The binder covers a largely helical surface of a SEL1-like repeat protein from Escherichia coli, where hydrophobic and polar side chains lie between loops near the two ends of the chain. It is an 88-residue minibinder that meets this surface mainly with its third helix. All structures and binding changes described here are computed from modelled interfaces, and none is measured.

Target sequence: MKSLNGAGREKASRACYFIGSQYLSGHGVTQNNDLAVAWFYLAAKLGLPEAIEYISGIEKQFSAEMLKPARIEANRINAKHYLVQIPFPELLAESEAEVVVKGAK

Starting binder: SIEELAKGLNPRERRFFRLLKRVLKKFERNLEEAKSEAEIELIKVIALAWLEELFERAKSPKMREIVREFKKEIKRLAREAKRKLRAS

Each mutant is built on the running best and compared with it. Mutations always refer to the binder.

What happens with L5A, in the binder's first helix?

Result: The mutation is predicted to be neutral. Neither leucine nor alanine keeps a steady contact with the target here, so the interface has little to lose. The starting design remains the running best.

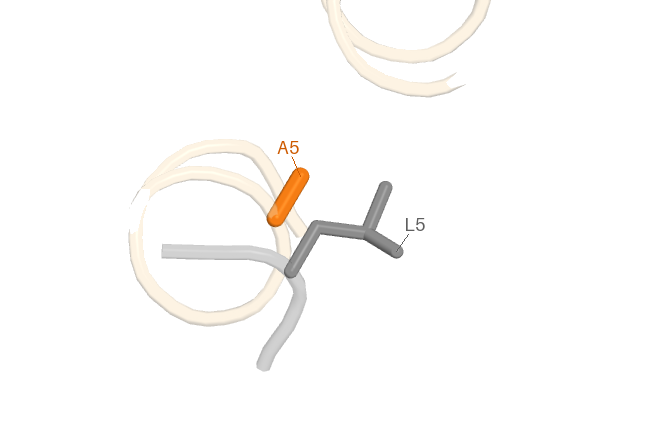
L5A with no target residue near enough to draw; close-ups show the old side chain in gray, the new one in orange and target residues in blue. The close-ups each come from a single predicted structure, whose polar contacts are dashed; some don't hold up in repeat predictions, and the text doesn't count them.

How does E53Q, in the third helix, fare?

Result: It ranks about level with the running best and is not kept. Glu53 has no lasting target contact, and its uncharged counterpart glutamine only grazes the target's Asn5.

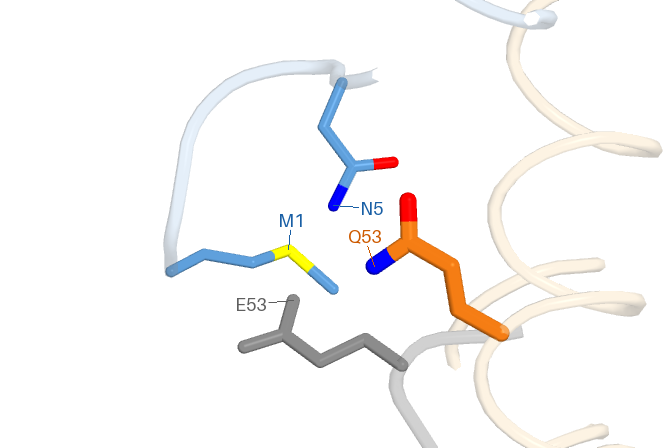
E53Q with the target's Met1 and Asn5.

What about the pair I46V/E53Q?

Result: This mutant is predicted to bind better and becomes the running best. Ile46, in the third helix, rests against the target's His81 and Leu83, whereas the shorter valine just brushes these and Leu4. Gln53 now settles against the target's Asn5. Since E53Q alone is neutral, the gain probably comes from I46V or from the combination. A smaller side chain may let the helix sit more comfortably.

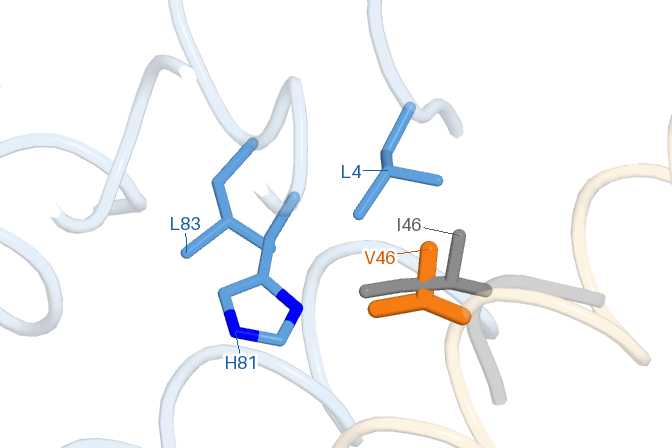
I46V with the target's Leu4, His81 and Leu83.

What does V45N do in the third helix?

Result: The mutant ranks lower and is dropped. Val45 lies against the target's Lys11, and with asparagine the complex can no longer be modelled reliably. Lysine has a long hydrocarbon stem beneath its charge, which probably suits a nonpolar neighbor better than an amide.

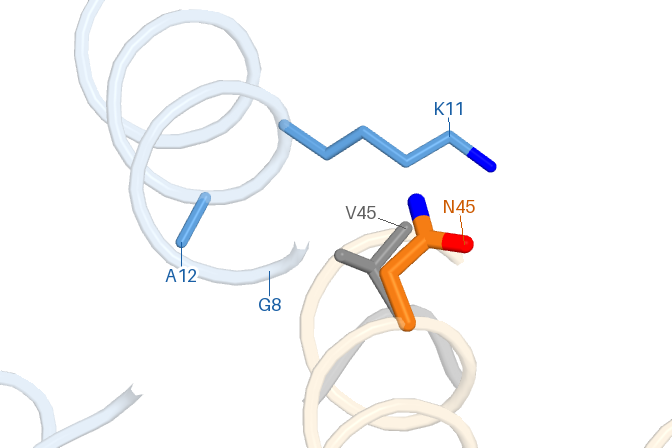
V45N with the target's Gly8, Lys11 and Ala12.

How does L42Y, one turn away, compare?

Result: It is predicted to bind more weakly. Leu42 nestles among the target's Ala12, Ala15, Cys16, Ile19, Trp39 and His81, a mostly hydrophobic pocket. Tyrosine yields no dependable binding arrangement, plausibly because its rigid ring and hydroxyl fit the pocket poorly. Leucine stays.

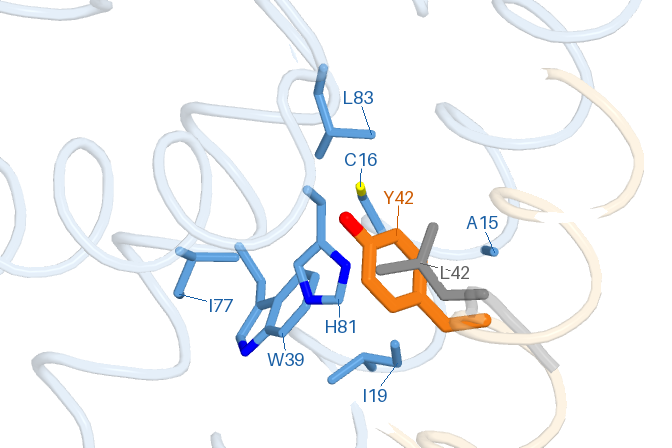
L42Y among target residues including Ala15, Cys16, Ile19, Trp39 and His81.

What is the effect of E39Y/I43S, both in the third helix?

Result: The pair is predicted to be deleterious and is set aside. Glu39 only skims the target's Ile19 and His81, while tyrosine presses against Trp39 and His81 and hydrogen-bonds to the latter. Meanwhile, serine gives up most of Ile43's contact with His81. Either the added ring or the lost hydrophobic cover could be responsible.

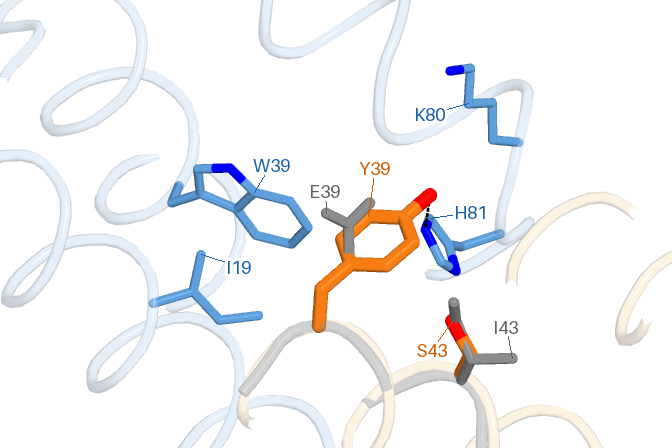
E39Y/I43S with the target's Ile19, Trp39, Lys80 and His81.

What follows from A38K/Q53G, at opposite ends of the third helix's contact strip?

Result: This mutant ranks far lower, and its placement on the target is uncertain. In the running best, Ala38 sits against the target's Phe18 and Gln53 against Asn5. Lysine brings length and charge to an aromatic surface, while glycine removes a side chain and tends to loosen helices. Their effects cannot be separated, and neither is kept.

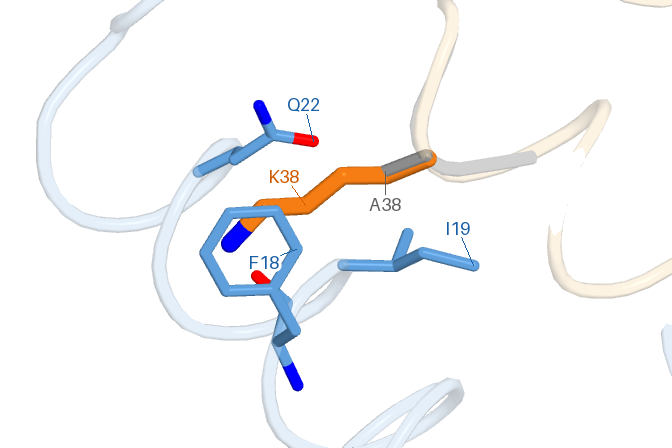
A38K, laid onto the earlier design's pose, with the target's Phe18, Ile19 and Gln22.

How does N30D/L42M fare?

Result: Predicted binding is worse, with no trustworthy model of the complex, so both are dropped. Asn30, in the second helix, hydrogen-bonds to the backbone of the target's Lys80, and aspartate lacks its ability to donate such a bond. Methionine keeps position 42 hydrophobic but replaces a branched side chain with a more flexible one. Either change might cause the loss.

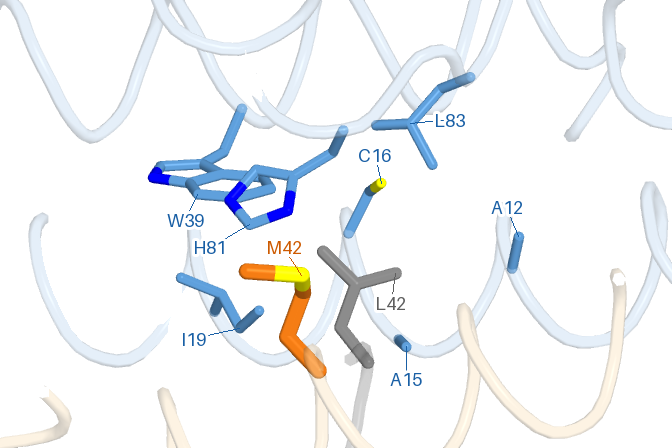
L42M among target residues including Ala12, Ala15, Cys16, Ile19 and Trp39.

What happens with A49D, in the third helix?

Result: The mutant is predicted to bind more tightly and takes over as the running best. Ala49 contacts the target's Gly8, whereas aspartate leans on Leu4 and hydrogen-bonds to Asn5, including its backbone. A short carboxylate seems well suited to the exposed polar groups of this loop.

Other contacts shift too. The binder's Ala38, Leu42 and Val45 gain the target's Ile19, Leu83 and Gly8, respectively, while Trp50 loses its packing with Leu4 and Gln53 its packing with Asn5. Part of the benefit may therefore come from reseating the helix.

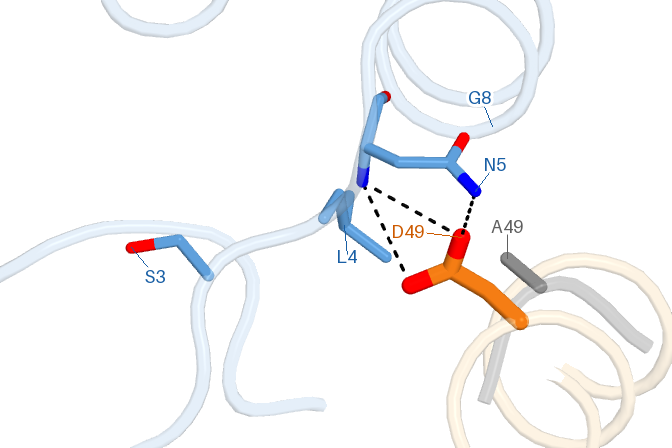
A49D with the target's Ser3, Leu4, Asn5 and Gly8.

What does W50Q do next door?

Result: The ranking is essentially unchanged, and tryptophan is retained. Trp50 lies against the target's Lys2, while glutamine finds no consistent partner. Despite its size, the ring appears to contribute little at this edge of the interface.

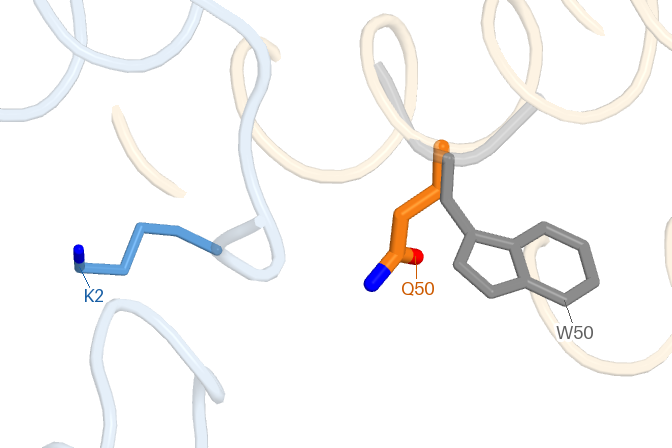
W50Q with the target's Lys2.

How does A38E compare?

Result: It is predicted to bind worse and is discarded. Ala38 fits against the target's Phe18 and Ile19. Glutamate keeps Phe18 and adds a hydrogen bond to Gln22, but loses Ile19. The new bond apparently does not repay the cost of a longer, charged side chain on this hydrophobic patch.

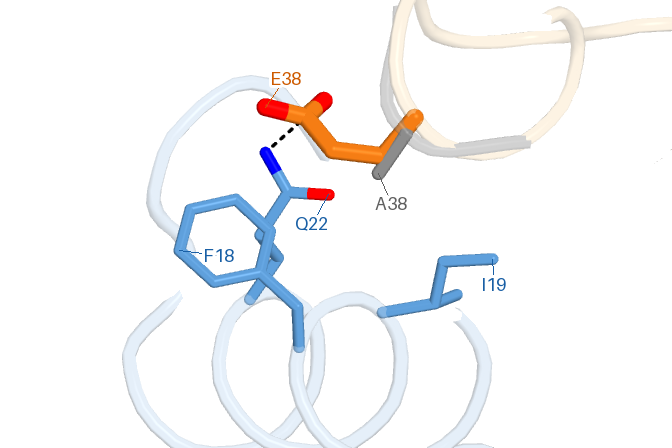
A38E with the target's Phe18, Ile19 and Gln22.

What about A38I/V45S?

Result: A large drop in rank rules out this pair. Ile38 adds the target's Ala15 to its contacts with Phe18 and Ile19, but Ser45 hardly reaches Lys11, where valine meets both Gly8 and Lys11. The binder's Leu42 also loses the target's Cys16, although Glu39 gains a hydrogen bond to His81. Crowding at position 38 and lost nonpolar contact at 45 are both plausible causes.

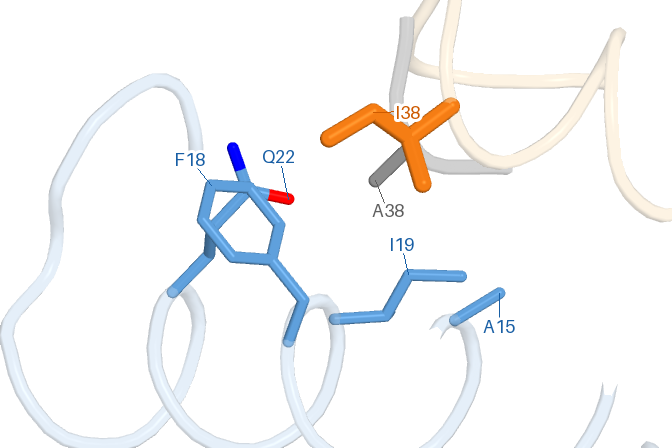
A38I with the target's Ala15, Phe18, Ile19 and Gln22.

What is the effect of N30E/A38L?

Result: The mutant is predicted to bind much more weakly and is not carried forward. Asn30 only lightly touches the target's Lys80 and His81 in the running best, whereas glutamate rests against Lys80. Leu38 extends alanine's contacts to the target's Gln22, and the binder's Glu39 gains packing and a hydrogen bond with His81. These added contacts do not explain the loss, though it fits the poor showing of the other mutants that enlarge position 38.

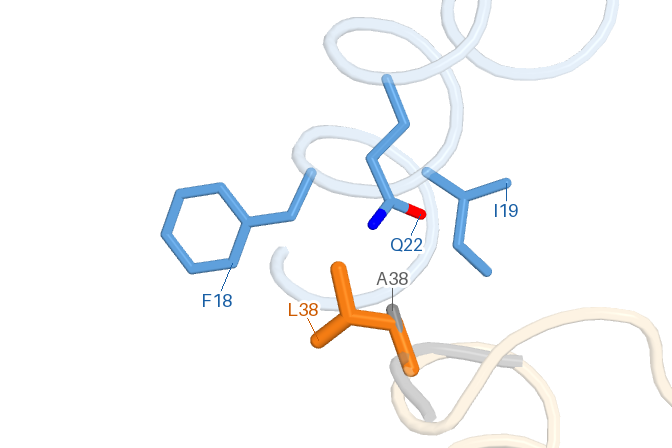
A38L with the target's Phe18, Ile19 and Gln22.

What does D49L do?

Result: It is predicted to be strongly deleterious, and no convincing bound arrangement emerges. Leucine's side chain cannot make Asp49's hydrogen bonds to the target's Asn5, and it probably crowds the loop as well. Aspartate stays.

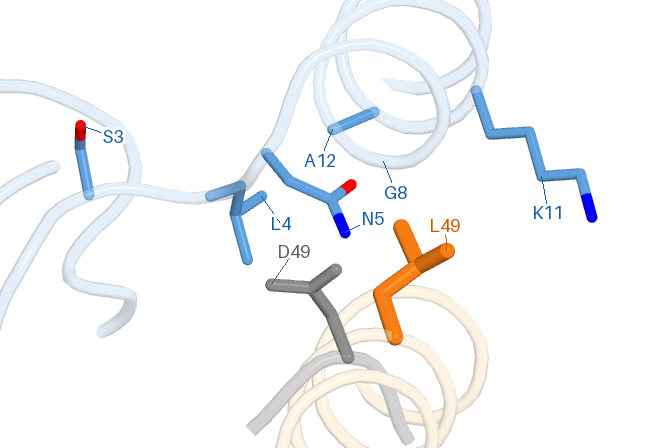
D49L with target residues including Leu4, Asn5 and Gly8.

How does E39F fare?

Result: This mutant ranks far below the running best and is dropped. Phenylalanine packs against the target's Ile19, Trp39 and His81, which glutamate merely grazes. However, the binder's Ala38 loses the target's Ile19 and Ile43 loses His81, even as Lys26 gains a hydrogen bond to the Lys80 backbone. The ring may wedge its neighbors away from the surface, and bulk could also be a problem in the earlier Tyr39 mutant.

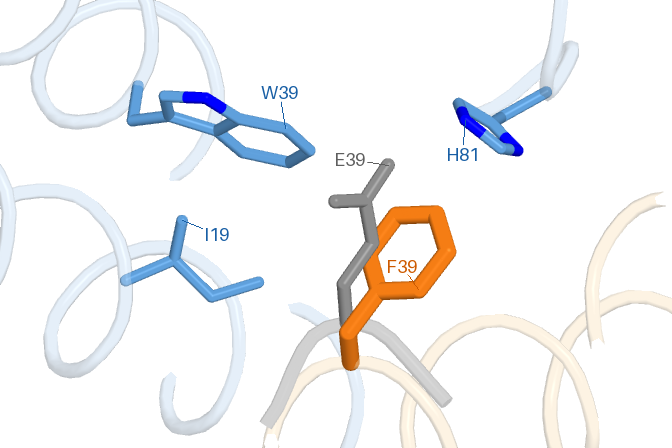
E39F with the target's Ile19, Trp39 and His81.

What happens with D49Y?

Result: Predicted binding is much worse, so aspartate is kept. Tyrosine spreads over the target's Ser3, Leu4 and Asn5 and hydrogen-bonds to the Ser3 backbone. Aspartate's bonds to Asn5 vanish, as does the bond from the binder's Gln53 to the Ser3 backbone. Together with D49L, this suggests that a compact polar group suits the loop better than a large side chain.

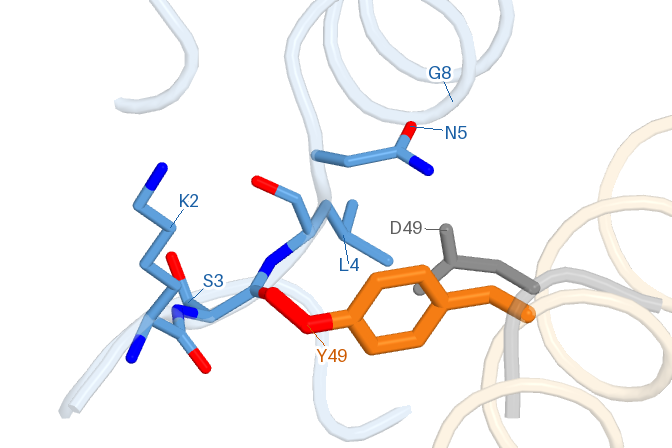
D49Y with target residues including Ser3, Leu4 and Asn5.

How does L42E compare?

Result: It falls far down the ranking and is discarded, with no reliable model of how it sits. In the running best, Leu42 is enclosed by the target's Ala12, Ala15, Cys16, Ile19, Trp39 and Leu83. Burying a carboxylate there would strip it of water without offering a charged partner, a likely reason for the loss.

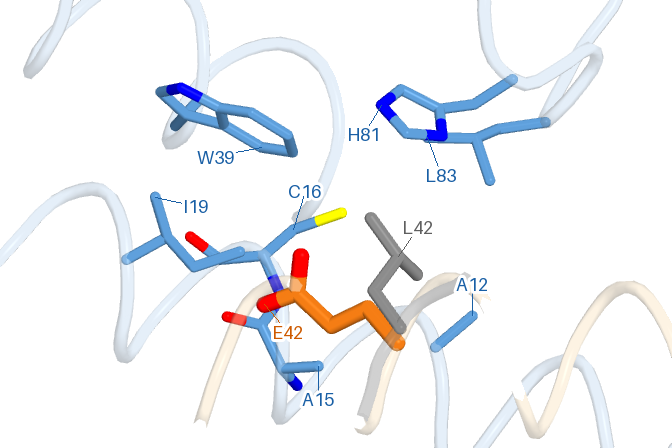
L42E, laid onto the earlier design's pose, among target residues including Ala15, Cys16, Ile19 and Trp39.

What is the effect of V45I?

Result: The mutation is predicted to be beneficial and gives a new running best. Valine contacts the target's Gly8 and Lys11, while isoleucine contacts Lys11 and Ala12. The binder's Glu39 also gains a hydrogen bond to the target's His81. One extra carbon probably improves the fit against the target helix while preserving the nonpolar character that asparagine and serine lack.

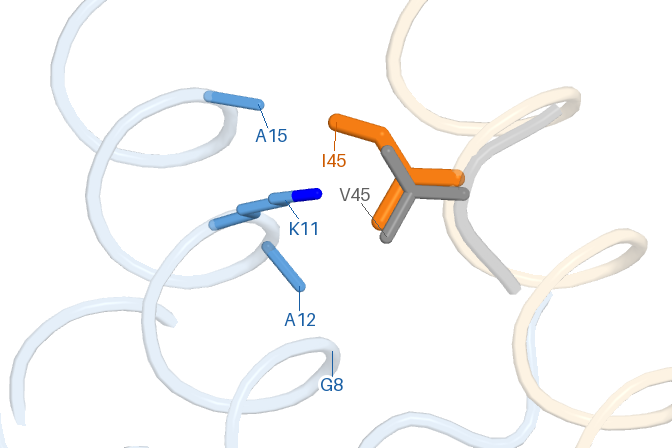
V45I with the target's Gly8, Lys11, Ala12 and Ala15.

What does Q53V do?

Result: The mutant ranks lower, and glutamine stays. Gln53 brushes the target's Ser3 and Asn5, whereas valine holds no steady contact. Elsewhere, the binder's Glu39 loses its hydrogen bond to the target's His81, and Trp50 loses contact with Tyr82. Valine is less favorable in helices than glutamine or glutamate, so it may disturb the helix beyond its own position.

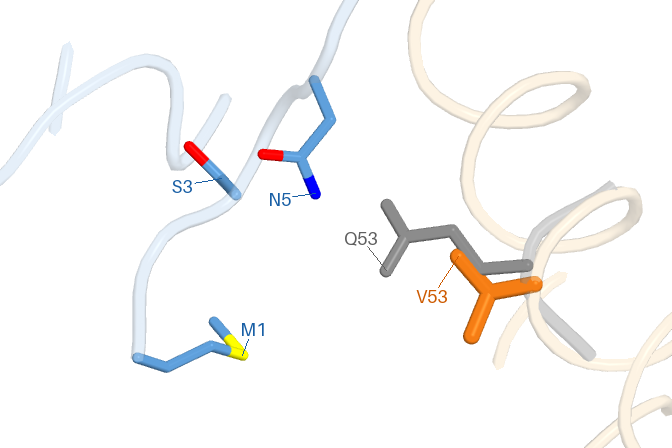
Q53V with the target's Met1, Ser3 and Asn5.

The best design overall carries V45I/I46V/A49D/E53Q. It ranks far above the starting design, and its interface is predicted with confidence.

Final binder: SIEELAKGLNPRERRFFRLLKRVLKKFERNLEEAKSEAEIELIKIVALDWLEQLFERAKSPKMREIVREFKKEIKRLAREAKRKLRAS

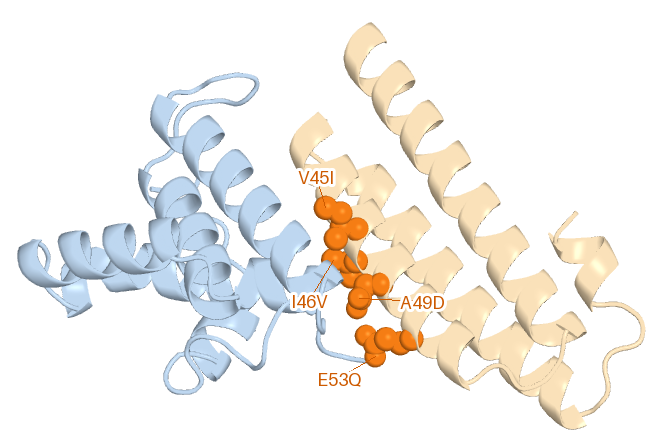
The final complex, with the target in pale blue, the binder in pale orange and side chains that differ from the start as orange spheres.

So what does this target want from a binder?

The predictions favor a helix with closely fitted nonpolar side chains at its center. Leucine at binder position 42 fills the pocket lined by the target's Ala12, Ala15, Cys16, Ile19, Trp39 and Leu83. Isoleucine at 45 covers the target's Lys11 and Ala12, valine at 46 meets Leu4, and isoleucine at 43 rests on His81. Position 38, facing the target's Phe18 and Ile19, does best with alanine, although only glutamate is tested there on its own.

Around this center, the predictions favor polar side chains. Position 49 prefers the short aspartate, whose hydrogen bonds to the target's Asn5 appear when it is introduced, though the final model shows it only packing against Leu4 and Gly8. Binder Glu39 hydrogen-bonds to the target's His81. From the second helix, Lys26 and Asn30 bond to the backbone of the target's Lys80 and Glu33 forms a salt bridge with its side chain, but their individual value is untested. Position 53 does better with glutamine than valine, while position 50 tolerates the loss of its ring.

The predictions argue against charge or an aromatic ring at 42, polar residues at 45, larger side chains at 38, rings at 39 and bulky residues at 49. Several lower-ranking mutants add contacts or hydrogen bonds, so a new contact is best judged by whether the rest of the helix stays seated.